# Designing a nanobody against a DUF3168 domain-containing protein

This site on a DUF3168 domain-containing protein from Alphaproteobacteria poses a mixed chemical problem. Its strands expose aromatic and aliphatic side chains among histidines and hydroxyl groups, with several arginines and a few acids nearby. A binder has to cover the greasy surface without stranding polar groups away from water.

Target sequence: MSAELAFQAGLLGHLSASPSVQGVFGHPARLFDRAPGGIAYPFVSLGRGESESADGDGVDLIEHRLTLHVWGRRDDADSVKTGIGALRKALRAGVPELDGAWRCVTCHVVYADVFSASDSRLLHALVRVRALIEAG

Starting nanobody sequence: QVQLQESGGGLVQAGGSLRLSCAASGSVSSIVVMGWYRQAPGKEREFVAAITDSGFADYRDSVKGRFTISRDNAKNTVYLQMNSLKPEDTAVYYCAAIVDEGERFEQYWGQGTQVTVSS

Modelled complex:
Amino acid sequence: MSAELAFQAGLLGHLSASPSVQGVFGHPARLFDRAPGGIAYPFVSLGRGESESADGDGVDLIEHRLTLHVWGRRDDADSVKTGIGALRKALRAGVPELDGAWRCVTCHVVYADVFSASDSRLLHALVRVRALIEAG
Amino acid sequence: QVQLQESGGGLVQAGGSLRLSCAASGSVSSIVVMGWYRQAPGKEREFVAAITDSGFADYRDSVKGRFTISRDNAKNTVYLQMNSLKPEDTAVYYCAAIVDEGERFEQYWGQGTQVTVSS
């Protein structure tokens, strides 16, 4: 299993288990790699990830960056902002547990922005997550 | 830096169809959203449709069911299939992209392509 796949699975599991995330995105939490049609708001979907080697002497490290898409209704704008906060809180509480030979060393939200079209009923937030992943 | 190039605009009769294309070049691996806005003379630019890097699409209510946005990630190209066109759809259509710049998200714009729907 690649570090990227291990991280995505671990991240979804970690966020899904968070009470703060469940409080905003439901139980079971509406967090998806690929969102199904007709899903209720708010929800989160995974975007593209990028990995770069961050190796030093005797240490195999991978820096992984991932974009999360948070969707909410415009008439419930607080849900998107609260959702970003819940994601930050879940990652401050601990790092994702990863399968295989991988260990997440750090994982946090590095920045987020809210976007909306003036005539859309949706708000869309982009949340950038950075993780350091070590081969165990 | 991302550059966006629209194509596929033109003149069509009401009820007809057009397909717009927007090809992205430059730092395309950092694009997280692509979409379309439009501007009719004397009006503000308005949202039409957007699609994320995970494939989720969002639409302006007035085009939902008539327009379909899709994305070819291998070509870094977004398409807008416009069916059942109405004179009210007449506008310059602009491609837009949201790009992760490493410390913030930025929005980039194409030059626009004219769509004219005659009655």

All complexes here are modelled, so structures and binding outcomes alike are predictions rather than measurements. Numbering is sequential along each chain, not by an antibody scheme. Mutations are always in the nanobody, and each round builds on the running best.

Round 1. Three CDR3 mutations come together: Gly102 to Phe, Arg104 to Met and Phe105 to Trp. Gly102 and Arg104 only graze target Tyr111, while Phe105 lies against target Tyr111, Phe115, Leu126 and Arg128. Note on this trio: predicted binding goes down sharply. The variant has no reliable placement, so its contacts are unknown, but the added ring bulk may crowd the loop.

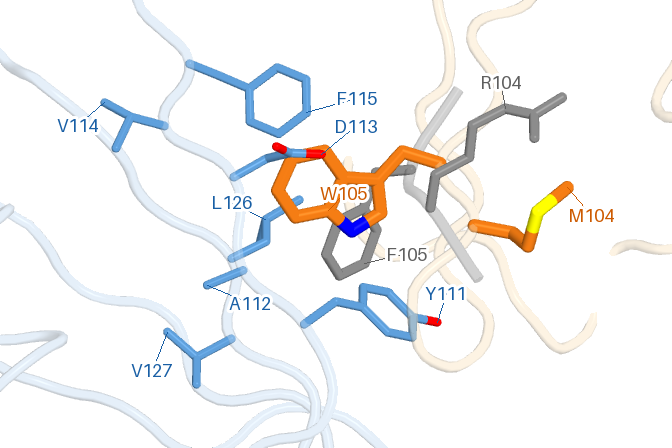
Phe105 to Trp and Arg104 to Met are overlaid on the earlier pose near target Tyr111, Phe115 and Leu126, with old side chains gray, new ones orange and target residues blue. These views use one predicted model apiece and draw its polar contacts as dashes; the text follows the consensus of the predictions, so the two can differ.

Round 2. The mutations are Asp100 to Gln, Gly102 to Leu and Phe105 to Ile. Asp100 forms a salt bridge with target Arg128 and a hydrogen bond with Tyr111, but also sits near the target's negatively charged Glu50. According to the structural model, the combination greatly decreases binding. No dependable pose emerges; one possibility is that branched Ile cannot replace the broad face of Phe105.

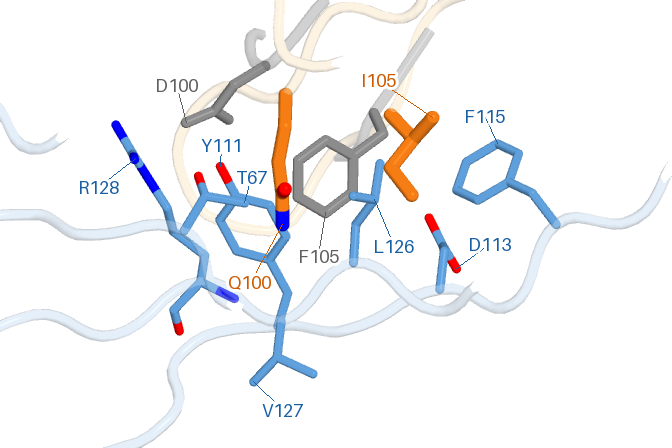
Phe105 to Ile and Asp100 to Gln are overlaid on the earlier pose beside target Tyr111, Leu126 and Arg128.

Round 3. This round changes Ser30 to Asp, Asp53 to Ser and Arg104 to Ser. Ser30 in CDR1 brushes target Glu50. Asp53 in CDR2 rests against target Gly47 and Arg48, hydrogen bonding to the Arg48 backbone and to His69. With the binder so modified, its predicted affinity falls steeply. The new contacts are uncertain, but Ser may be too short for those bonds, and Asp30 may repel Glu50.

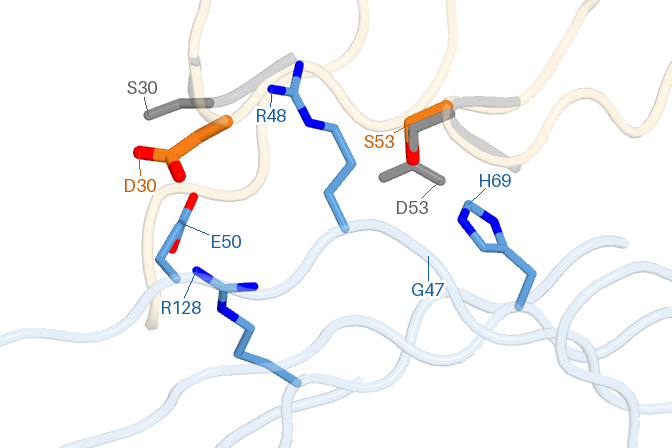
Asp53 to Ser and Ser30 to Asp are overlaid on the earlier pose near target Arg48, Glu50 and His69.

Round 4. Asp58 to Tyr joins Asp100 to Gln and Gly102 to Met. Asp58 in CDR2 leans on target Trp71 and Leu122 and hydrogen bonds to Ser120. The variant should bind less tightly than the running best. Without a trustworthy pose the cause stays open, though Tyr is probably too long to keep the Ser120 bond.

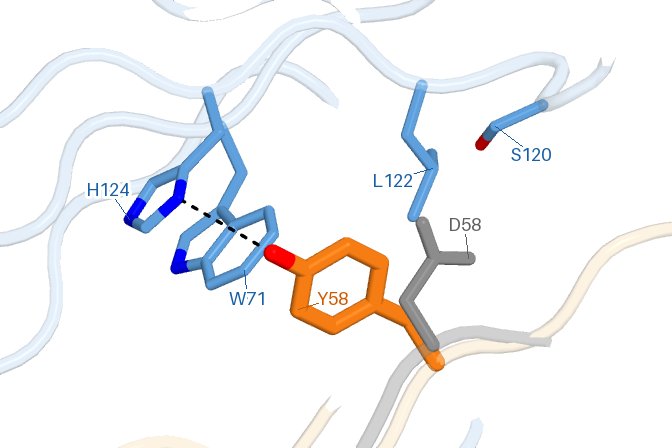
Asp58 to Tyr is shown with target Trp71, Ser120, Leu122 and His124.

Round 5. Val32 to Ile is paired with Phe105 to Val. Val32 in CDR1 contacts target Thr67 and Leu126, sharing the latter with Phe105. Note on this pair: computed binding drops a long way. The model settles on no clear pose. Val at 105 would plausibly leave hydrophobic surface uncovered, although Ile32 could also contribute.

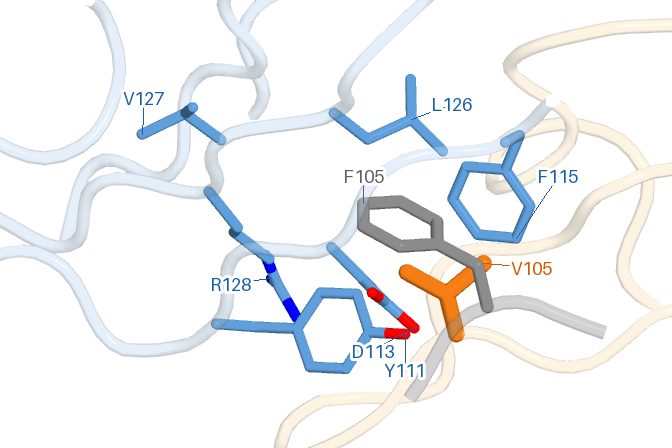
Phe105 to Val is shown with target Tyr111, Phe115, Leu126 and Arg128.

Round 6. The mutations are Ser29 to Lys, Ile98 to Tyr and Arg104 to Met. Ser29 in CDR1 just reaches target Glu50, and Ile98 in CDR3 sits against target Phe115 and Leu126. According to the model, these changes decrease binding. New contacts cannot be assigned, but a long, polar-tipped Tyr may suit this greasy spot poorly.

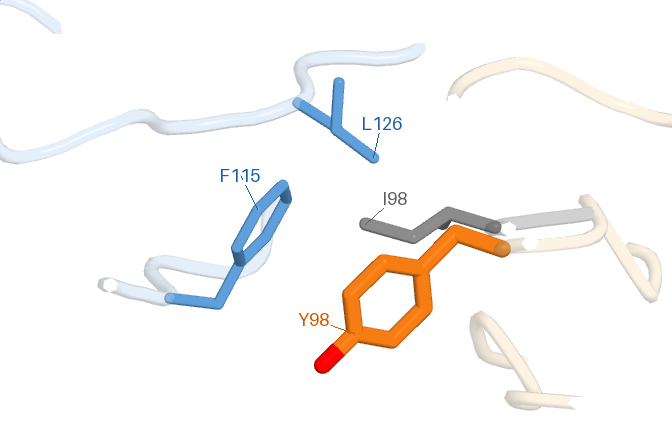
Ile98 to Tyr is shown beside target Phe115 and Leu126.

Round 7. This round combines Val33 to Leu, Thr52 to Ile and Arg104 to Asn. Val33 in CDR1 touches target Leu126, and Thr52 in CDR2 touches target His69 and Trp71. Through these changes, the binder's expected affinity falls heavily, and the starting design remains the running best. No pose is convincing; larger side chains may hold the nanobody off the strands.

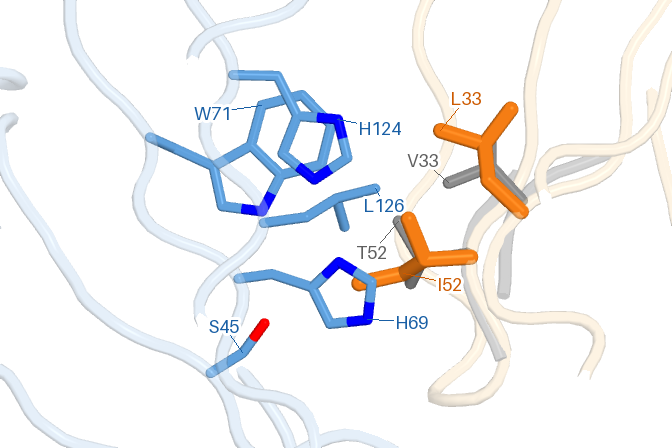
Thr52 to Ile and Val33 to Leu are shown with target His69, Trp71 and Leu126.

Round 8. The mutations are Ala57 to Lys, Asp100 to Ala and Arg104 to Gly. Ala57 in CDR2 has no lasting target contact, Asp100 pairs with target Arg128 close to Glu50, and Arg104 skims target Tyr111. This variant should bind far more tightly than the running best, and all three mutations carry forward.

Lys57 likewise finds no steady partner. Ala100 lightly touches target Glu50, Thr67 and Arg128, and Gly104 grazes Tyr111 and Arg128. Elsewhere, nanobody Glu103 settles against target Val110, while Val33 eases off target Leu126. Relieving repulsion from Glu50 may outweigh the lost salt bridge, and Gly104 may let CDR3 reseat with one less positive charge near the target's arginines. No single mutation can take the credit.

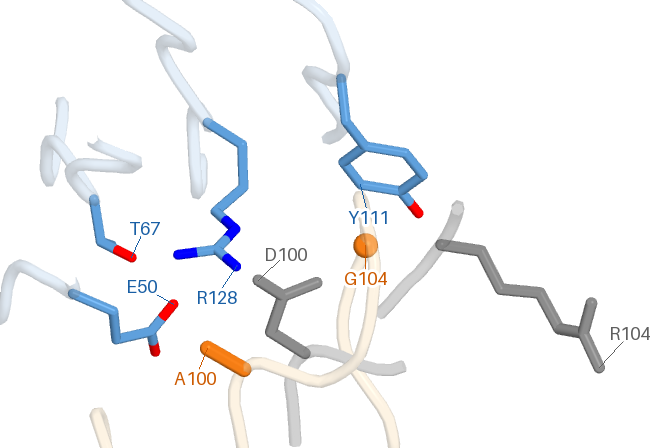
Asp100 to Ala and Arg104 to Gly are shown with target Glu50, Thr67, Tyr111 and Arg128.

Round 9. This round changes Val32 to Tyr, Val33 to Tyr and Gly102 to Trp. Val32 now contacts target Arg48, Thr67 and Leu126, and Val33 brushes target His69, His124 and Leu126. The Gly102 backbone hydrogen bonds to target Arg128. Note on these aromatics: predicted binding goes far down. There is no credible pose to inspect, but three large rings probably exceed the available room.

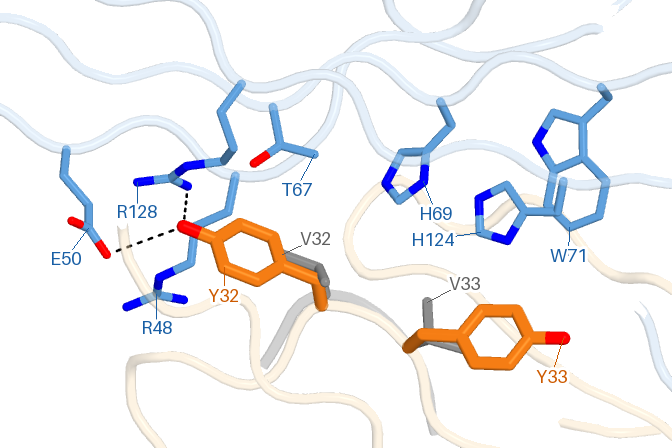
Val32 to Tyr and Val33 to Tyr are shown with target Arg48, Thr67, His69 and His124.

Round 10. Ser54 to Asn is paired with Glu103 to Asp. Ser54 in CDR2 hydrogen bonds to target Ser45, while Glu103 in CDR3 touches target Val110 and forms a salt bridge with Arg65. According to the structural model, the pair increases binding, and both mutations join the running best.

Asn54 keeps the Ser45 bond, adds one to the backbone of target Leu46 and makes a backbone-mediated bond with target Arg34. Asp103 retains Val110 and bridges to both Arg65 and Arg130 of the target, although nanobody Val32 loses its packing against Leu126. The richer polar network likely explains the gain, through either mutation or both.

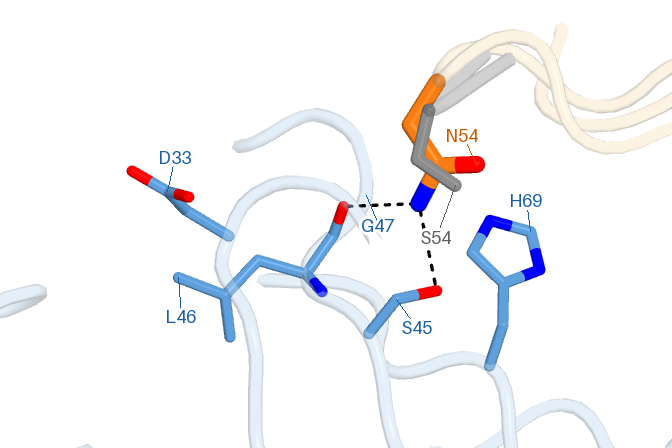
Ser54 to Asn is shown with target Asp33, Ser45, Leu46 and His69.

Round 11. The mutations are Val32 to Lys and Thr52 to Leu. The old residues rest on target Thr67 and His69, respectively. Modified in this way, the binder loses much of its predicted affinity. Its placement is unresolved; both replacements may be too long, and burying Lys would carry a desolvation cost.

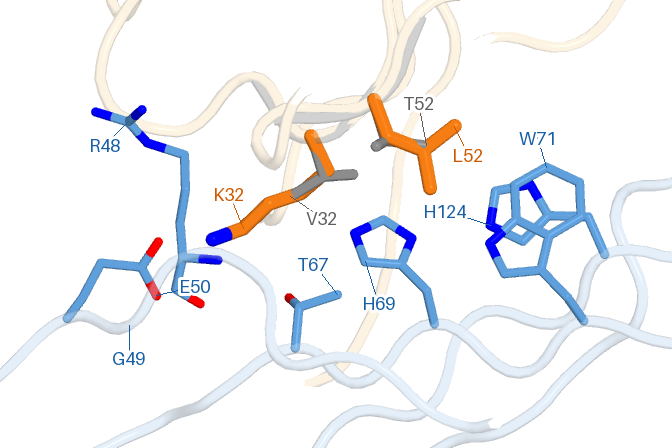
Thr52 to Leu and Val32 to Lys are overlaid on the earlier pose near target Arg48, Thr67 and His69.

Round 12. Ile31 to Lys accompanies Thr52 to Lys. Ile31 in CDR1 makes only glancing contact with target Arg48, and Thr52 sits on target His69. The variant should bind much less tightly than the running best. No reliable complex forms in the model, but repulsion near Arg48 and crowding at position 52 are both plausible.

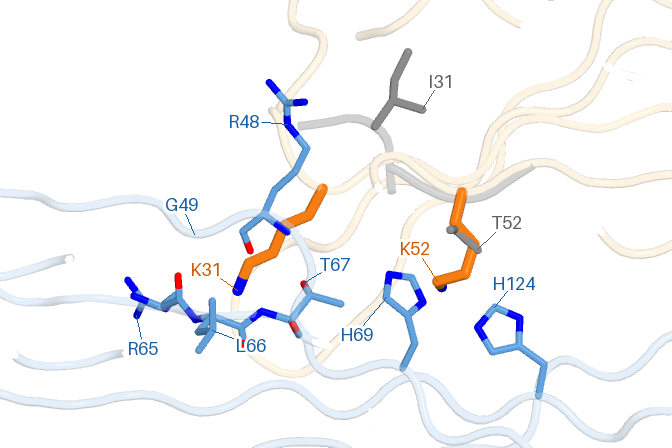
Thr52 to Lys and Ile31 to Lys are overlaid on the earlier pose near target Arg48, Arg65 and His69.

Round 13. Three mutations fall in CDR2: Phe56 to Trp, Asp58 to Glu and Tyr59 to Arg. Phe56 covers target Phe43, Trp71 and Leu122. Asp58 bonds to target Ser120, which Tyr59 grazes. Note on this set: modelled binding goes down. Trp56 keeps Phe43 and Trp71 but trades Leu122 for target Ala35. Glu58 still touches Trp71 and Leu122 without bonding to Ser120, and Arg59 has no stable contact. The lost bond suggests that length matters at 58 even when charge is preserved.

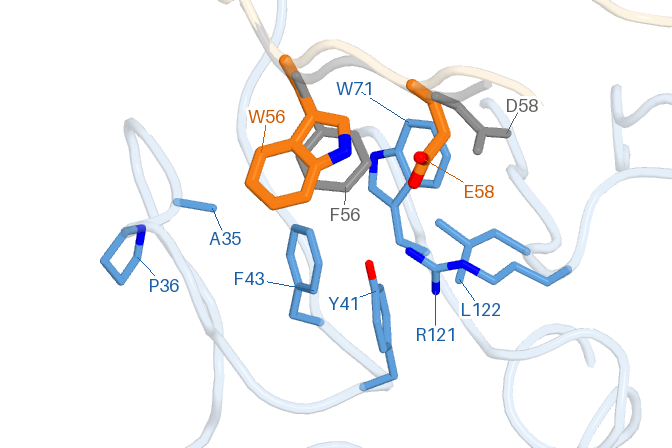
Phe56 to Trp and Asp58 to Glu are shown with target Ala35, Phe43, Trp71 and Leu122.

Round 14. Phe56 to Met and Asp58 to Tyr alter two residues that share target Trp71 and Leu122. According to the model, they decrease binding. Met56 contacts target Ala35, Phe43 and Trp71, while Tyr58 lies on Trp71 and bonds to target His124 instead of Ser120. Nanobody Thr52 regains Trp71, but framework Phe47 and Asp61 lose packing against target Ser120 and Arg121, respectively. The new contacts apparently do not repay a looser hold on that loop and Leu122.

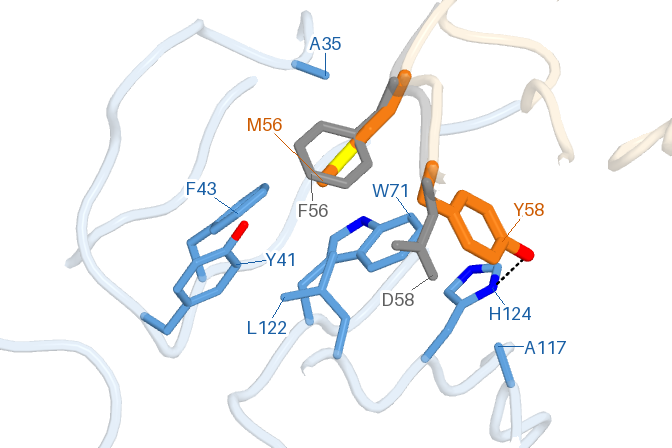
Phe56 to Met and Asp58 to Tyr are shown with target Phe43, Trp71, Leu122 and His124.

Round 15. This round changes Val32 to Trp and Asp58 to Met. Val32 meets target Thr67, and Asp58 supplies the bond to target Ser120. With these modifications, computed affinity falls sharply. The pose is too uncertain to read, but Trp may not fit, and Met lacks a comparable hydrogen bond acceptor.

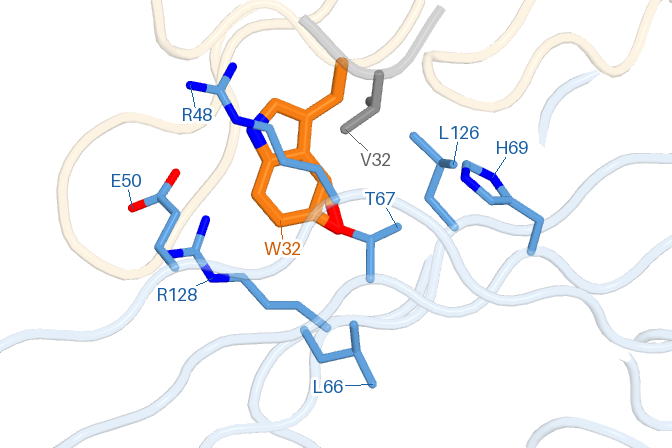
Val32 to Trp is shown with target Arg48, Glu50, Thr67 and Leu126.

Round 16. Asp53 to Trp is paired with Asp103 to Ile. Asp53 bonds to target His69 and the Arg48 backbone, and Asp103 pairs with target Arg65 and Arg130. The variant should bind far less tightly than the running best. Trp53 keeps only packing against Arg48, while Ile103 merely brushes target Val110, Tyr111 and Arg128. Losing the hydrogen bonds and salt bridges together is the likely cause.

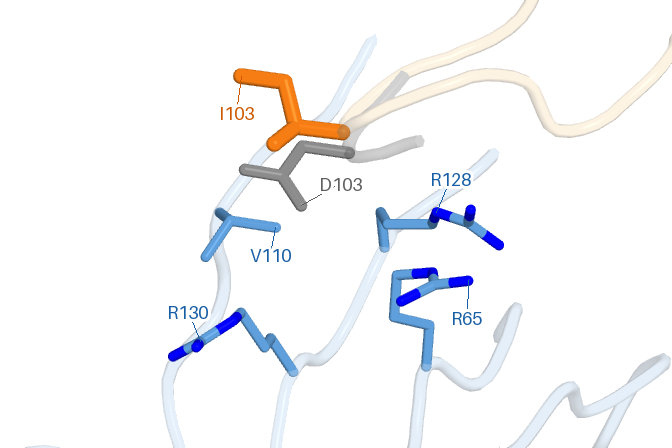
Asp103 to Ile is shown with target Arg65, Val110, Arg128 and Arg130.

The best design overall comes from round 10 and carries Ser54 to Asn, Ala57 to Lys, Asp100 to Ala, Glu103 to Asp and Arg104 to Gly. It is predicted to bind far better than the start, with a confidently modelled interface.

Final nanobody sequence: QVQLQESGGGLVQAGGSLRLSCAASGSVSSIVVMGWYRQAPGKEREFVAAITDNGFKDYRDSVKGRFTISRDNAKNTVYLQMNSLKPEDTAVYYCAAIVAEGDGFEQYWGQGTQVTVSS

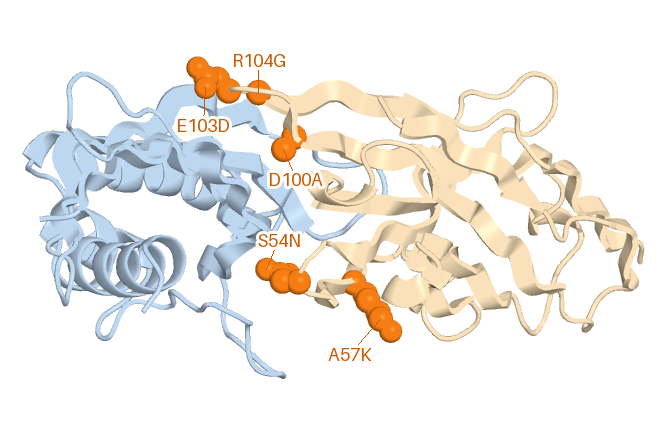
The whole final complex shows the target in pale blue and the nanobody in pale orange, with side chains that differ from the start as orange spheres.

The predictions favor hydrophobic cover flanked by closely fitted polar groups, though mutations made in combination leave individual preferences as inferences. Nanobody Phe105 and Ile98 cover the patch around target Tyr111, Phe115 and Leu126, while Phe56 covers Phe43, Trp71 and Leu122. Short polar residues suit CDR2: Asp53 for target His69 and the Arg48 backbone, Asn54 for Ser45 and the Leu46 backbone, and Asp58 for Ser120. Asp103 answers target Arg65 and Arg130, and framework Arg60 and Asp61 pair with target Asp119 and Arg121.

The models also favor compact residues at nanobody positions 32, 33 and 52, and Ala or Gly as found at 100, 102 and 104. They argue against adding bulk or Lys where the nanobody lies close to the strands, replacing Phe105, or giving up the aspartates at 53, 58 and 103.